# A nanobody against a helical, arginine-bearing face of a DUF3800 domain protein

## The site and the starting design

The target was the DUF3800 domain-containing protein from *Actinomyces*, and the binder was a nanobody. The site posed a mixed chemical problem: greasy side chains lay on helices beside positively charged ones, and a small-residue loop offered mostly backbone to bond with. A binder therefore had to bury hydrophobic surface and satisfy charge within one small footprint. All structures and rankings described here were computed, and no experiment stands behind them.

Target sequence: MTVMAYGDESVRRRGVPEPVYLMGAYVHDTSQADPVAALSRFQHTRKLHWRDAKPKDKVAICQVIAAHGGKHLVIAAAPLEVGVREERARQRALGMLLVLLEQDYGVTRLVLERRDRAQDDKDRAVCSVMTRSGAVSDAMVLEHAYGVAESRLWVPDQVVGAYGDALAGDRSAWSHLEARTRVERVNLS

Starting nanobody: QVQLVETGGGLVQAGGSLRLSCATSGFDIRYYVVGWYRQAPGKERELVASITGRGRTKYADSVKGRFTISRDNAKNTISLEMNSLKPDDTAVYYCNIREYFDPGDDNWGQGTQVTVSS

In silico complex, binder last:
């Protein structure tokens, strides 16, 4: 049995109790089907984005994800006050995510959506620092992929989107994911 | 709020033993590298021992074989058992929870004094 994780981020500043940097992950058991084929009917482009979906489709998307195997994580780095750099919040959230993935889910491979080269290098630096300190084992591998080439990255996009909507007062989609999603906070204060 | 509170320091004769304890709150220590540092007057703060979430330990050469770091994840506490104490071990001992990219953001306790008399 092999598990892998796929991750994505979201930032919420308005309409939420406090500004937050969200980092989500989908833990996929490679021996089982993922929800990607069932999700393809909701895409408007070459990939599925939460913010492009209609409200009724958002509930259906989360119902599809909930009907498939896998587990989800959301790391909420908060409060993301003015003056706190988003990249720093990301680094803190990613560090917590990597530890949780290895210690509690047995994951040693995480795929994130590709950003520019300098930004991807910063992600890899987080992993390197954590390996050197022993916070994660040297088996931990962090990779980047484009969402058009790795559609499993669609899943964490929906998960952090649904959680963000729940923080903003609309739990209708999130209620379907909540039972299989672990939420953890990183304090930025 | 994150808080770290050290206890167990004091005055002890050379060859004696002490057990330091660090009560932590606001943190789930399972997911962090935690440790003990010490600082003698006029010297820089130095690592004494650290332990990872998976239980891997590191020790300063000067304390290896004499000190043992441990953690109790259920009580959210970090301990340092110090045996065969020497006058050179005299220092303020600080509990630490490591932040990953900015050492200035590491979480520190107030410290507890250990004084070893000859």
């Amino acid at each position: 049995m092999t598990v892998m994780a796929y991750g994505d981020e979201s930032v919420r500043r308005r309409g939420v109790p406090e500004p937050v940097y969200l980092m989500g992950a989908y833990v996929h058991d490679t021996s089982q089907a993922d929800p990607v084929a069932a999700l393809s009917r909701f895409q408007h482009t070459r990939k599925l984005h939460w913010r492009d979906a209609k409200p009724k489709d958002k509930v259906a998307i989360c119902q599809v994800i909930a009907a498939h195997g896998g587990k989800h994580l959301v790391i909420a780095a908060a409060p993301l006050e003015v003056g706190v750099r988003e990249e720093r919040a990301r680094q803190r959230a990613l560090g917590m995510l990597l530890v949780l993935l290895e210690q509690d889910y047995g994951v040693t491979r995480l795929v994130l959506e590709r950003r520019d080269r300098a930004q991807d290098d910063k992600d890899r630096a987080v992993c390197s620092v954590m390996t050197r300190s022993g916070a994660v084992s040297d088996a931990m591998v962090l990779e980047h992929a484009y969402g058009v080439a790795e559609s499993r990255l669609w899943v964490p996009d929906q998960v952090v989107g649904a959680y963000g909507d729940a923080l903003a007062g609309d739990r209708s989609a999130w209620s379907h994911l909540e039972a299989r999603t672990r939420v953890e906070r990183v304090n930025l204060s | 709020q994150v808080q770290l509170v050290e206890t167990g320091g004091g005055l002890v004769q050379a060859g004696g033993s002490l057990r330091l304890s660090c009560a932590t709150s606001g943190f789930d220590i399972r997911y962090y590298v935690v440790g003990w540092y010490r600082q003698a007057p006029g010297k820089e703060r130095e690592l004494v021992a650290s332990i990872t979430g998976r239980g891997r330990t590191k020790y300063a050469d000067s304390v290896k074989g004499r000190f043992t770091i441990s953690r109790d994840n259920a009580k959210n506490t970090i301990s340092l058992e110090m045996n065969s104490l020497k006058p050179d071990d005299t220092a303020v001992y600080y509990c630490n929870i490591r932040e990953y990219f900015d050492p200035g953001d590491d979480n520190w306790g107030q410290g507890t004094q250990v004084t070893v008399s000859s």

Numbering is sequential along each chain shown, not an antibody scheme. On the target, M96, V99 and L100 formed one hydrophobic patch and V126, V129 and M130 another. R88 and R92 supplied positive charge, D104 lay near Q103, and G134 and A135 belonged to the loop. In the starting design, CDR1 met the first patch, CDR2 lay by the loop, and CDR3 brought both acids and aromatic residues to the helices.

## CDR1 and the tip of CDR3

The first mutant combined Y31F in CDR1 with R54G in CDR2. Binder Y31 had packed against target M96, V99, L100 and Q103 and hydrogen-bonded to D104 and R182, while R54 had rested on S137. The pair was predicted to be strongly advantageous and became the running best. F31 kept its contact with M96, V99 and L100 and added E184, and the backbone of G54 hydrogen-bonded to Q103. A plausible reason is that the phenyl ring suited the hydrophobic patch without the tyrosine hydroxyl, though R54G may have contributed as much.

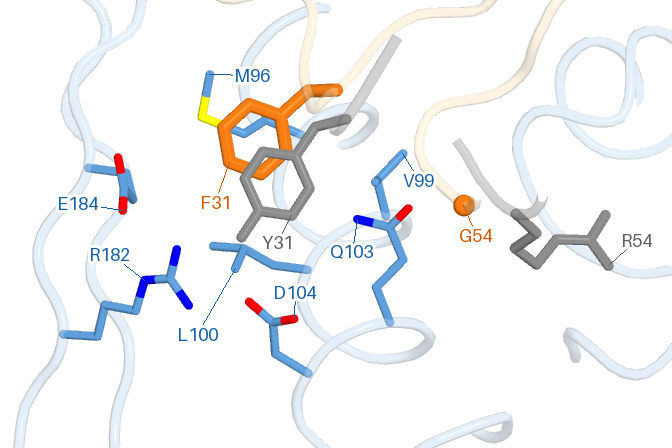
Close-up of Y31F and R54G, with the old side chains gray, the new ones orange and target residues M96, V99, L100, Q103, D104, R182 and E184 blue. These views use one predicted model apiece and draw its polar contacts as dashes; a bond that most other predictions lack is treated as absent in the text.

The next mutant carried G26Q, T52S and Y100E. G26 made only marginal contact with target N187, and T52 was similarly slight against G134. Y100, in CDR3, packed on R92, G95, M96 and M130. This mutant ranked far worse, and the running best stood. The binder shifted on the target, Q26 had no lasting contact, S52 still only grazed G134, and E100 packed on V99 alone. Replacing a large aromatic ring with a charged carboxylate probably cost hydrophobic contact, but the three mutations were not separated.

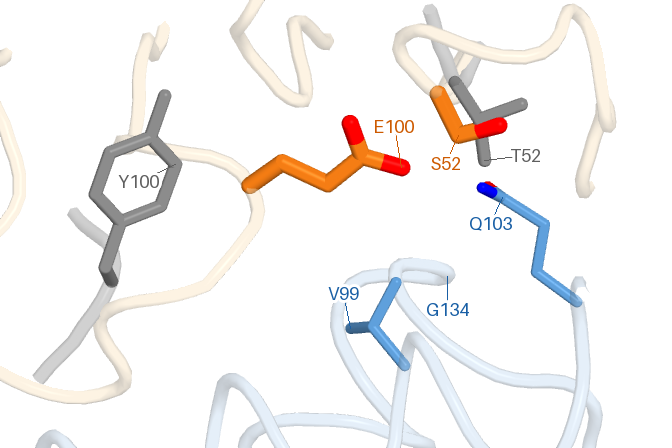
Close-up of Y100E and T52S, with the old binder laid onto the new pose and target residues V99, Q103 and G134 shown.

F31W and Y100H were then combined. F31 packed on M96, V99, L100 and E184; Y100 still covered R92, G95, M96 and M130. Predicted affinity was much lower, and the mutations were dropped. The model could not place this mutant reliably, so no new contacts can be cited. The bulkier indole may have fitted poorly at position 31, but histidine at position 100 could equally have been responsible.

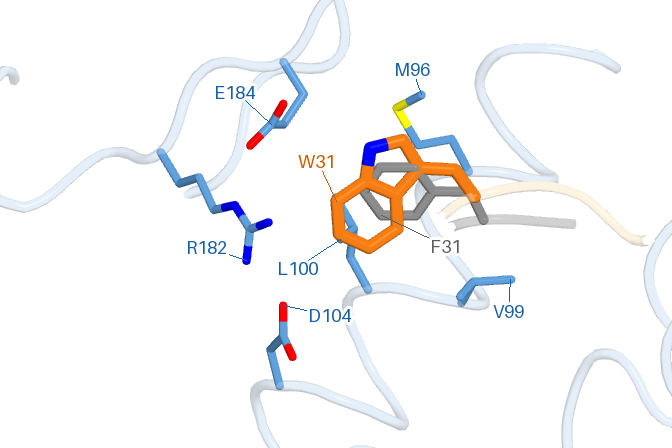
Close-up of F31W, with target residues M96, V99, L100, D104, R182 and E184 shown.

Another mutant joined Y100R to D105G. Y100 had the same packing role as before, and D105, also in CDR3, lay at the edge of contact with R88. The pair was predicted to be severely damaging and was not retained. Again no trustworthy binding arrangement emerged. Arginine at position 100 would have brought positive charge towards R92, a likely source of repulsion, while D105G removed an acid from the same region.

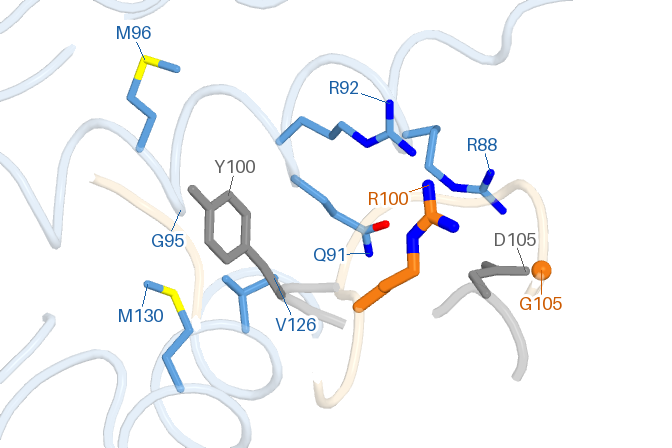
Close-up of Y100R and D105G, with the mutant laid onto the earlier design's pose and target residues R88, Q91, R92, G95, M96, V126 and M130 shown.

## CDR2 beside the loop

Three glycines changed together in G26N, G53A and G54K. G26 and G53 had only glancing contact, with N187 and Q103 respectively, whereas the backbone of G54 hydrogen-bonded to Q103. The mutant was expected to be a far weaker binder, and the running best was unchanged. Its pose was too uncertain to interpret. Added side-chain bulk where glycine had none is a reasonable suspect, but which position mattered remains open.

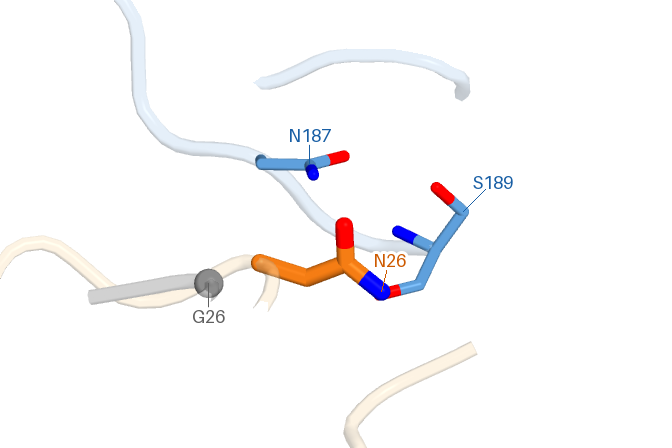
Close-up of G26N, with target residues N187 and S189 shown.

G53S, K58N and D106Q came next. G53 was still in slight contact with Q103, and neither K58 in CDR2 nor D106 in CDR3 had a steady target contact. This mutant ranked better, and all three mutations were carried forward. S53 packed on V99 and A135 while its backbone hydrogen-bonded to Q103. The pose also shifted: R30 formed a salt bridge with D104 instead of E184, Y32 hydrogen-bonded to R92, and the T52 side chain bonded to the backbone of G134. Serine was perhaps small enough to settle against the loop, though the contacts cannot divide the credit among the mutations.

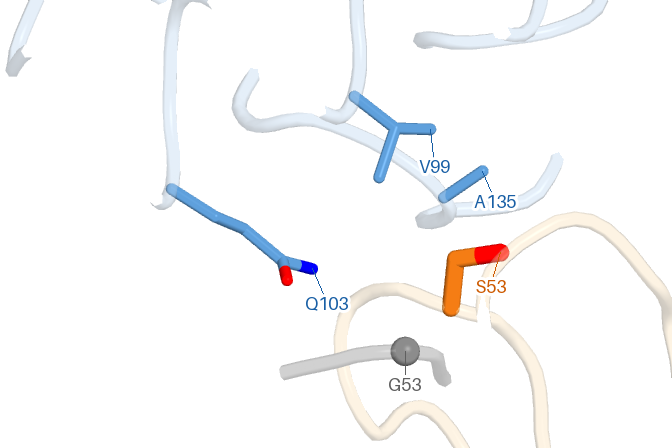
Close-up of G53S, with target residues V99, Q103 and A135 shown.

The following mutant spanned all three loops with F31I, T52V and F101Y. F31 packed on M96, V99 and L100, and the T52 side chain hydrogen-bonded to the backbone of G134. F101 packed on Q91, R92, G95, V126, V129 and M130. Predicted affinity was lower, so the running best was kept. I31 reached only M96, and V52 packed on G134 and A135 without the hydrogen bond. Y101 retained much of its packing and gained a side-chain bond to the backbone of Q91. Valine's lack of a hydrogen-bonding group may have contributed, but the mutations were not tested apart.

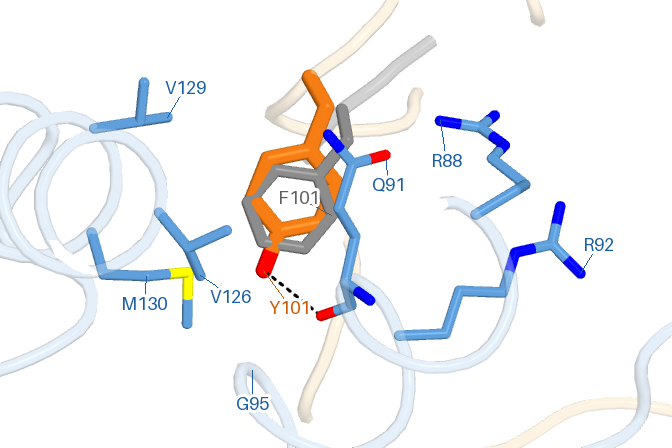
Close-up of F101Y, with target residues R88, Q91, R92, G95, V126, V129 and M130 shown.

## The CDR3 acid and the loop-facing threonine

V33L and E99D were introduced together. V33 had no steady target contact, while E99 formed salt bridges with R88 and R92. The pair was predicted to be advantageous and was adopted. L33 remained without steady contact, D99 preserved both salt bridges, and T52 additionally packed on G134. The shorter acid evidently still met both arginines in the model, but these small differences do not explain the gain.

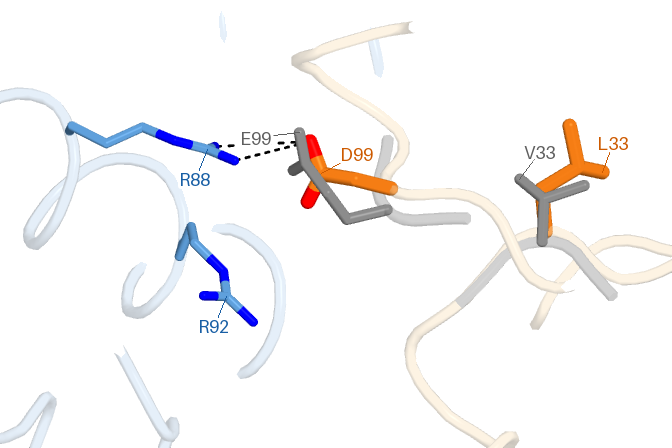
Close-up of E99D and V33L, with target residues R88 and R92 shown.

T52M was next paired with Y100Q. The T52 side chain hydrogen-bonded to the backbone of G134 and packed against it, and Y100 packed on M130, S133 and A135. The mutant ranked far worse and was set aside. M52 packed on S133, Q100 touched V129, and the pose shifted, with loss of the R30 salt bridge to D104 and of F31 packing on V99. Losing the aromatic ring at position 100 probably hurt, though the contribution of T52M cannot be excluded.

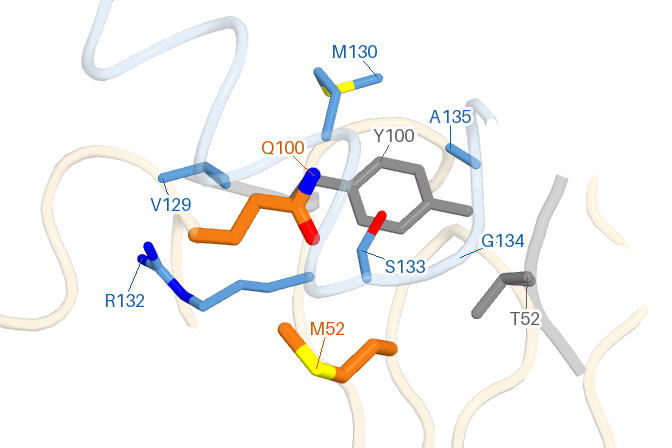
Close-up of Y100Q and T52M, with target residues V129, M130, R132, S133, G134 and A135 shown.

Position 52 changed again in T52H, this time alongside D99E. T52 had the same contacts with G134, and D99 bridged R88 and R92. Together the mutations were predicted to be highly damaging, leaving the running best in place. The H52 side chain bonded to the backbone of S133 and packed on S133 and G134, while E99 kept its salt bridge with R92 but not R88. R56 lost its side-chain bond to the backbone of R132. Histidine's greater bulk may have disturbed the loop contacts, with the altered acid as a second possible cause.

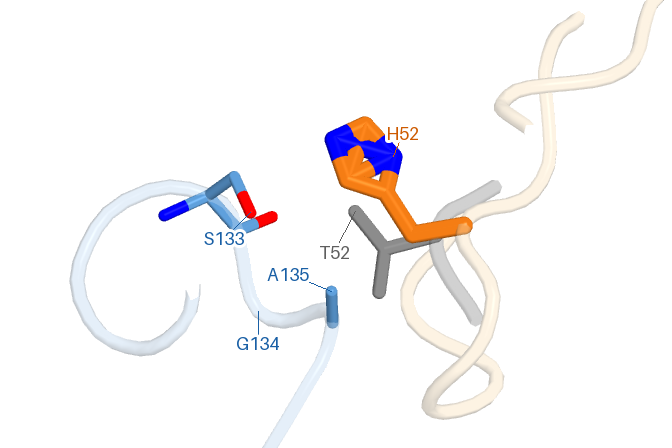
Close-up of T52H, with target residues S133, G134 and A135 shown.

## Neighbouring charges and small residues

R30K and G54N formed the next mutant. R30 hydrogen-bonded to Q103 and formed a salt bridge with D104, despite the like charge of nearby R182; the G54 backbone bonded to that of A135. Predicted affinity fell sharply, and neither mutation was kept. K30 retained the salt bridge but not the bond to Q103, and N54 packed on A135 without the backbone bond. R56 also lost its contacts with R132 and S133. The larger residue at position 54 may have disturbed CDR2, but the role of R30K was not isolated.

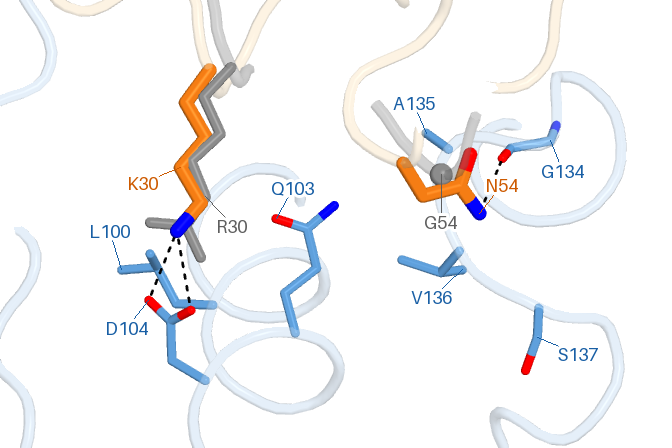
Close-up of R30K and G54N, with target residues L100, Q103, D104, G134, A135, V136 and S137 shown.

S53A was combined with D105E. S53 packed on V99 and A135 and used its backbone to bond to Q103, and D105 formed a salt bridge with R88. The result was a much weaker expected binder, and the running best persisted. A53 reproduced the listed contacts of S53. E105 reached both R88 and R92, but D99 lost its salt bridge with R88 and Y32 its bond to R92. The longer acid may have competed for the arginines, so extra charge contact brought no predicted benefit.

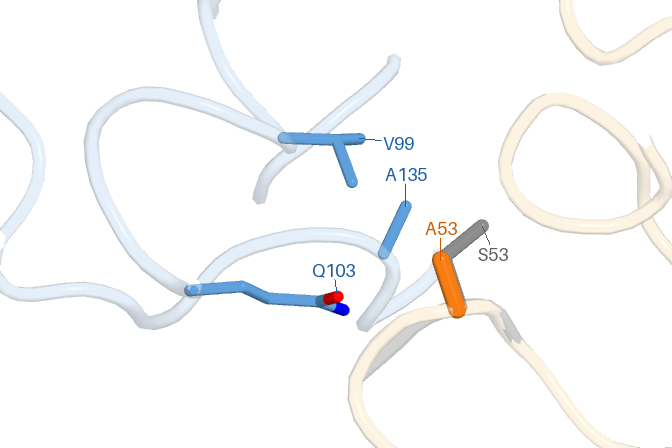
Close-up of S53A, with target residues V99, Q103 and A135 shown.

Two CDR3 acids were replaced in D99G and D102T. D99 held salt bridges with R88 and R92, and D102 had slight contact with R88. This mutant ranked worse, and the acids were retained. G99 had no steady target contact, while T102 merely brushed Q91. Loss of negative charge opposite the arginines offers a simple explanation, most visibly at position 99.

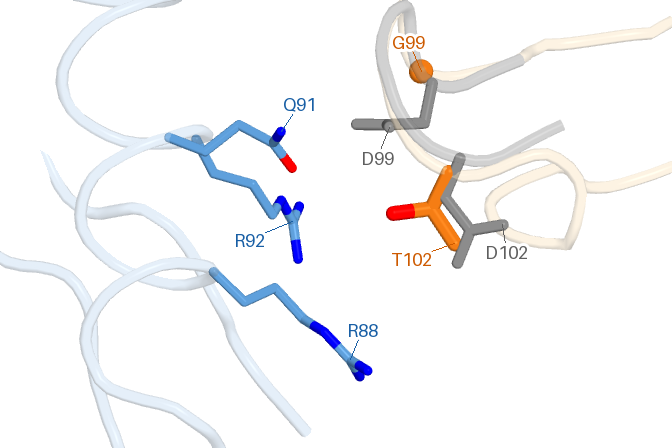
Close-up of D99G and D102T, with target residues R88, Q91 and R92 shown.

D28N and T52S were then paired. D28 in CDR1 had no steady target contact, whereas T52 bonded through its side chain to the backbone of G134 and packed there. The mutant was expected to be a stronger binder and became the running best. N28 remained without steady contact, and S52 kept the hydrogen bond but not the packing. Serine's retained hydroxyl may explain why the smaller residue was accepted; the contacts do not show why the pair ranked better.

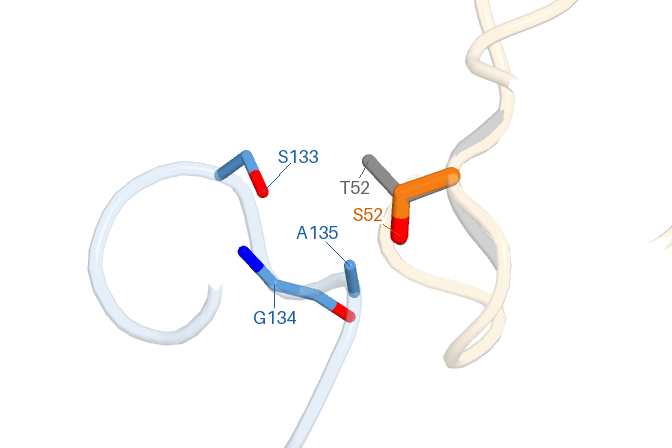
Close-up of T52S, with target residues S133, G134 and A135 shown.

Both arginines changed in R30Y and R56Y. R30 held its bond to Q103 and salt bridge with D104, and the R56 side chain bonded to the backbone of R132 while packing on S133 and G134. The pair was predicted to be strongly damaging and went no further. Y30 packed on M96, V99 and L100 and bonded to R182, while Y56 packed on G134 and S137. F31 lost V99 and L100, which suggests that Y30 crowded it out of the hydrophobic patch.

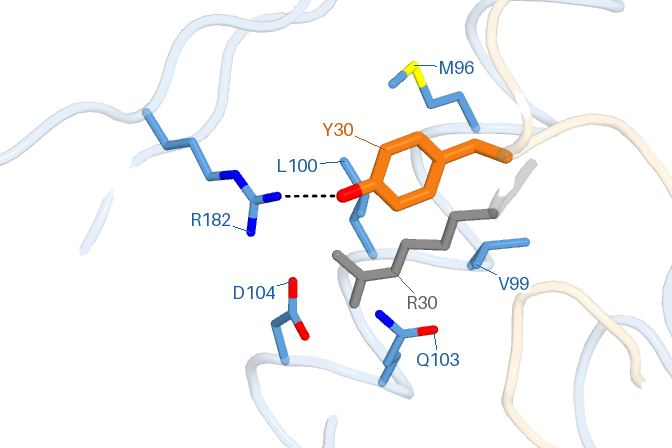
Close-up of R30Y, with target residues M96, V99, L100, Q103, D104 and R182 shown.

Another mutant united R30E with Y100N. R30 still paired with D104 and Q103, and Y100 packed on M130, S133 and A135. It ranked far worse, and the running best was preserved. The model gave no dependable placement. Reversing the charge near D104 would be expected to cause repulsion, but Y100N also removed an aromatic ring, so the two effects remain entangled.

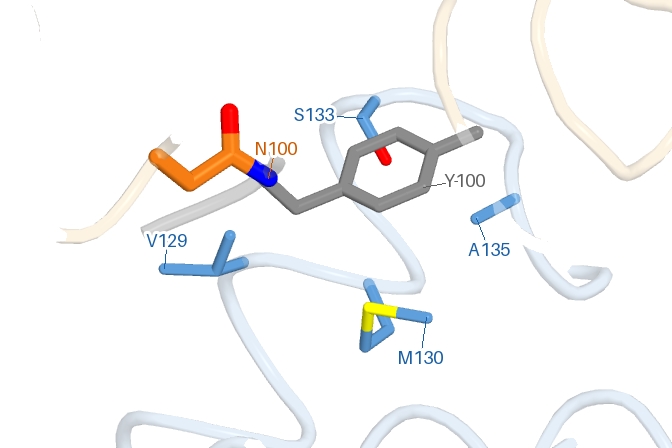
Close-up of Y100N, with the mutant laid onto the earlier design's pose and target residues V129, M130, S133 and A135 shown.

## The final interface

The best design overall was the D28N, T52S mutant, which also carried Y31F, R54G, G53S, K58N, D106Q, V33L and E99D. It ranked far better than the starting design, with a confidently predicted interface.

Final nanobody: QVQLVETGGGLVQAGGSLRLSCATSGFNIRFYLVGWYRQAPGKERELVASISSGGRTNYADSVKGRFTISRDNAKNTISLEMNSLKPDDTAVYYCNIRDYFDPGDQNWGQGTQVTVSS

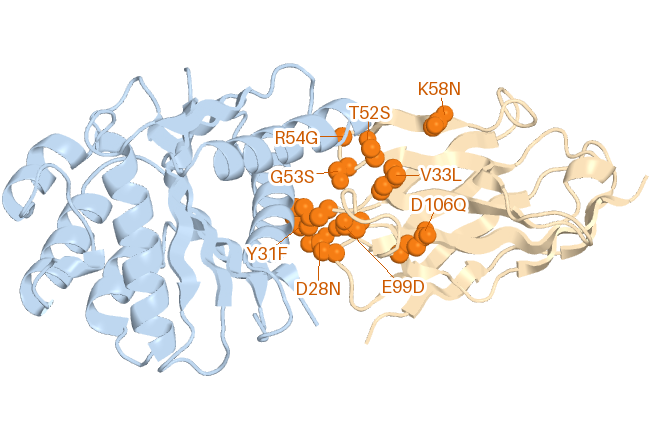
The whole final complex, with the target pale blue, the binder pale orange and the side chains that differ from the start shown as orange spheres.

## What this target wants from a binder

The predictions favored an aromatic residue at position 100 above all. Tyrosine there packed on M130, S133 and A135, and every mutant that replaced it, whether with an acidic, basic or neutral polar residue or with histidine, ranked far worse. Each also carried another mutation, so the pattern is strong but not proof. Phenylalanine was the preferred partner for the patches at positions 31 and 101, although its alternatives were likewise tested only in combinations.

Charge needed matching by position. Aspartate at 99 was favored opposite R88 and R92, and aspartate at 105 opposite R88; glutamate at either site appeared only in mutants that ranked far worse or, at 99, in designs that were later surpassed. Arginine at 30 suited D104 and Q103, and arginine at 56 reached the backbone of R132. Replacing either is best avoided on present evidence.

Beside the loop, small residues were favored: a compact hydroxyl at 52 to bond with the backbone of G134, serine at 53, and glycine at 54, whose own backbone bonded to the target. Valine, methionine and histidine at 52, alanine at 53, and lysine or asparagine at 54 all appeared in mutants that ranked worse, though never alone. Positions 28, 33, 58 and 106 lacked steady contacts, and their accepted mutations teach little about direct recognition.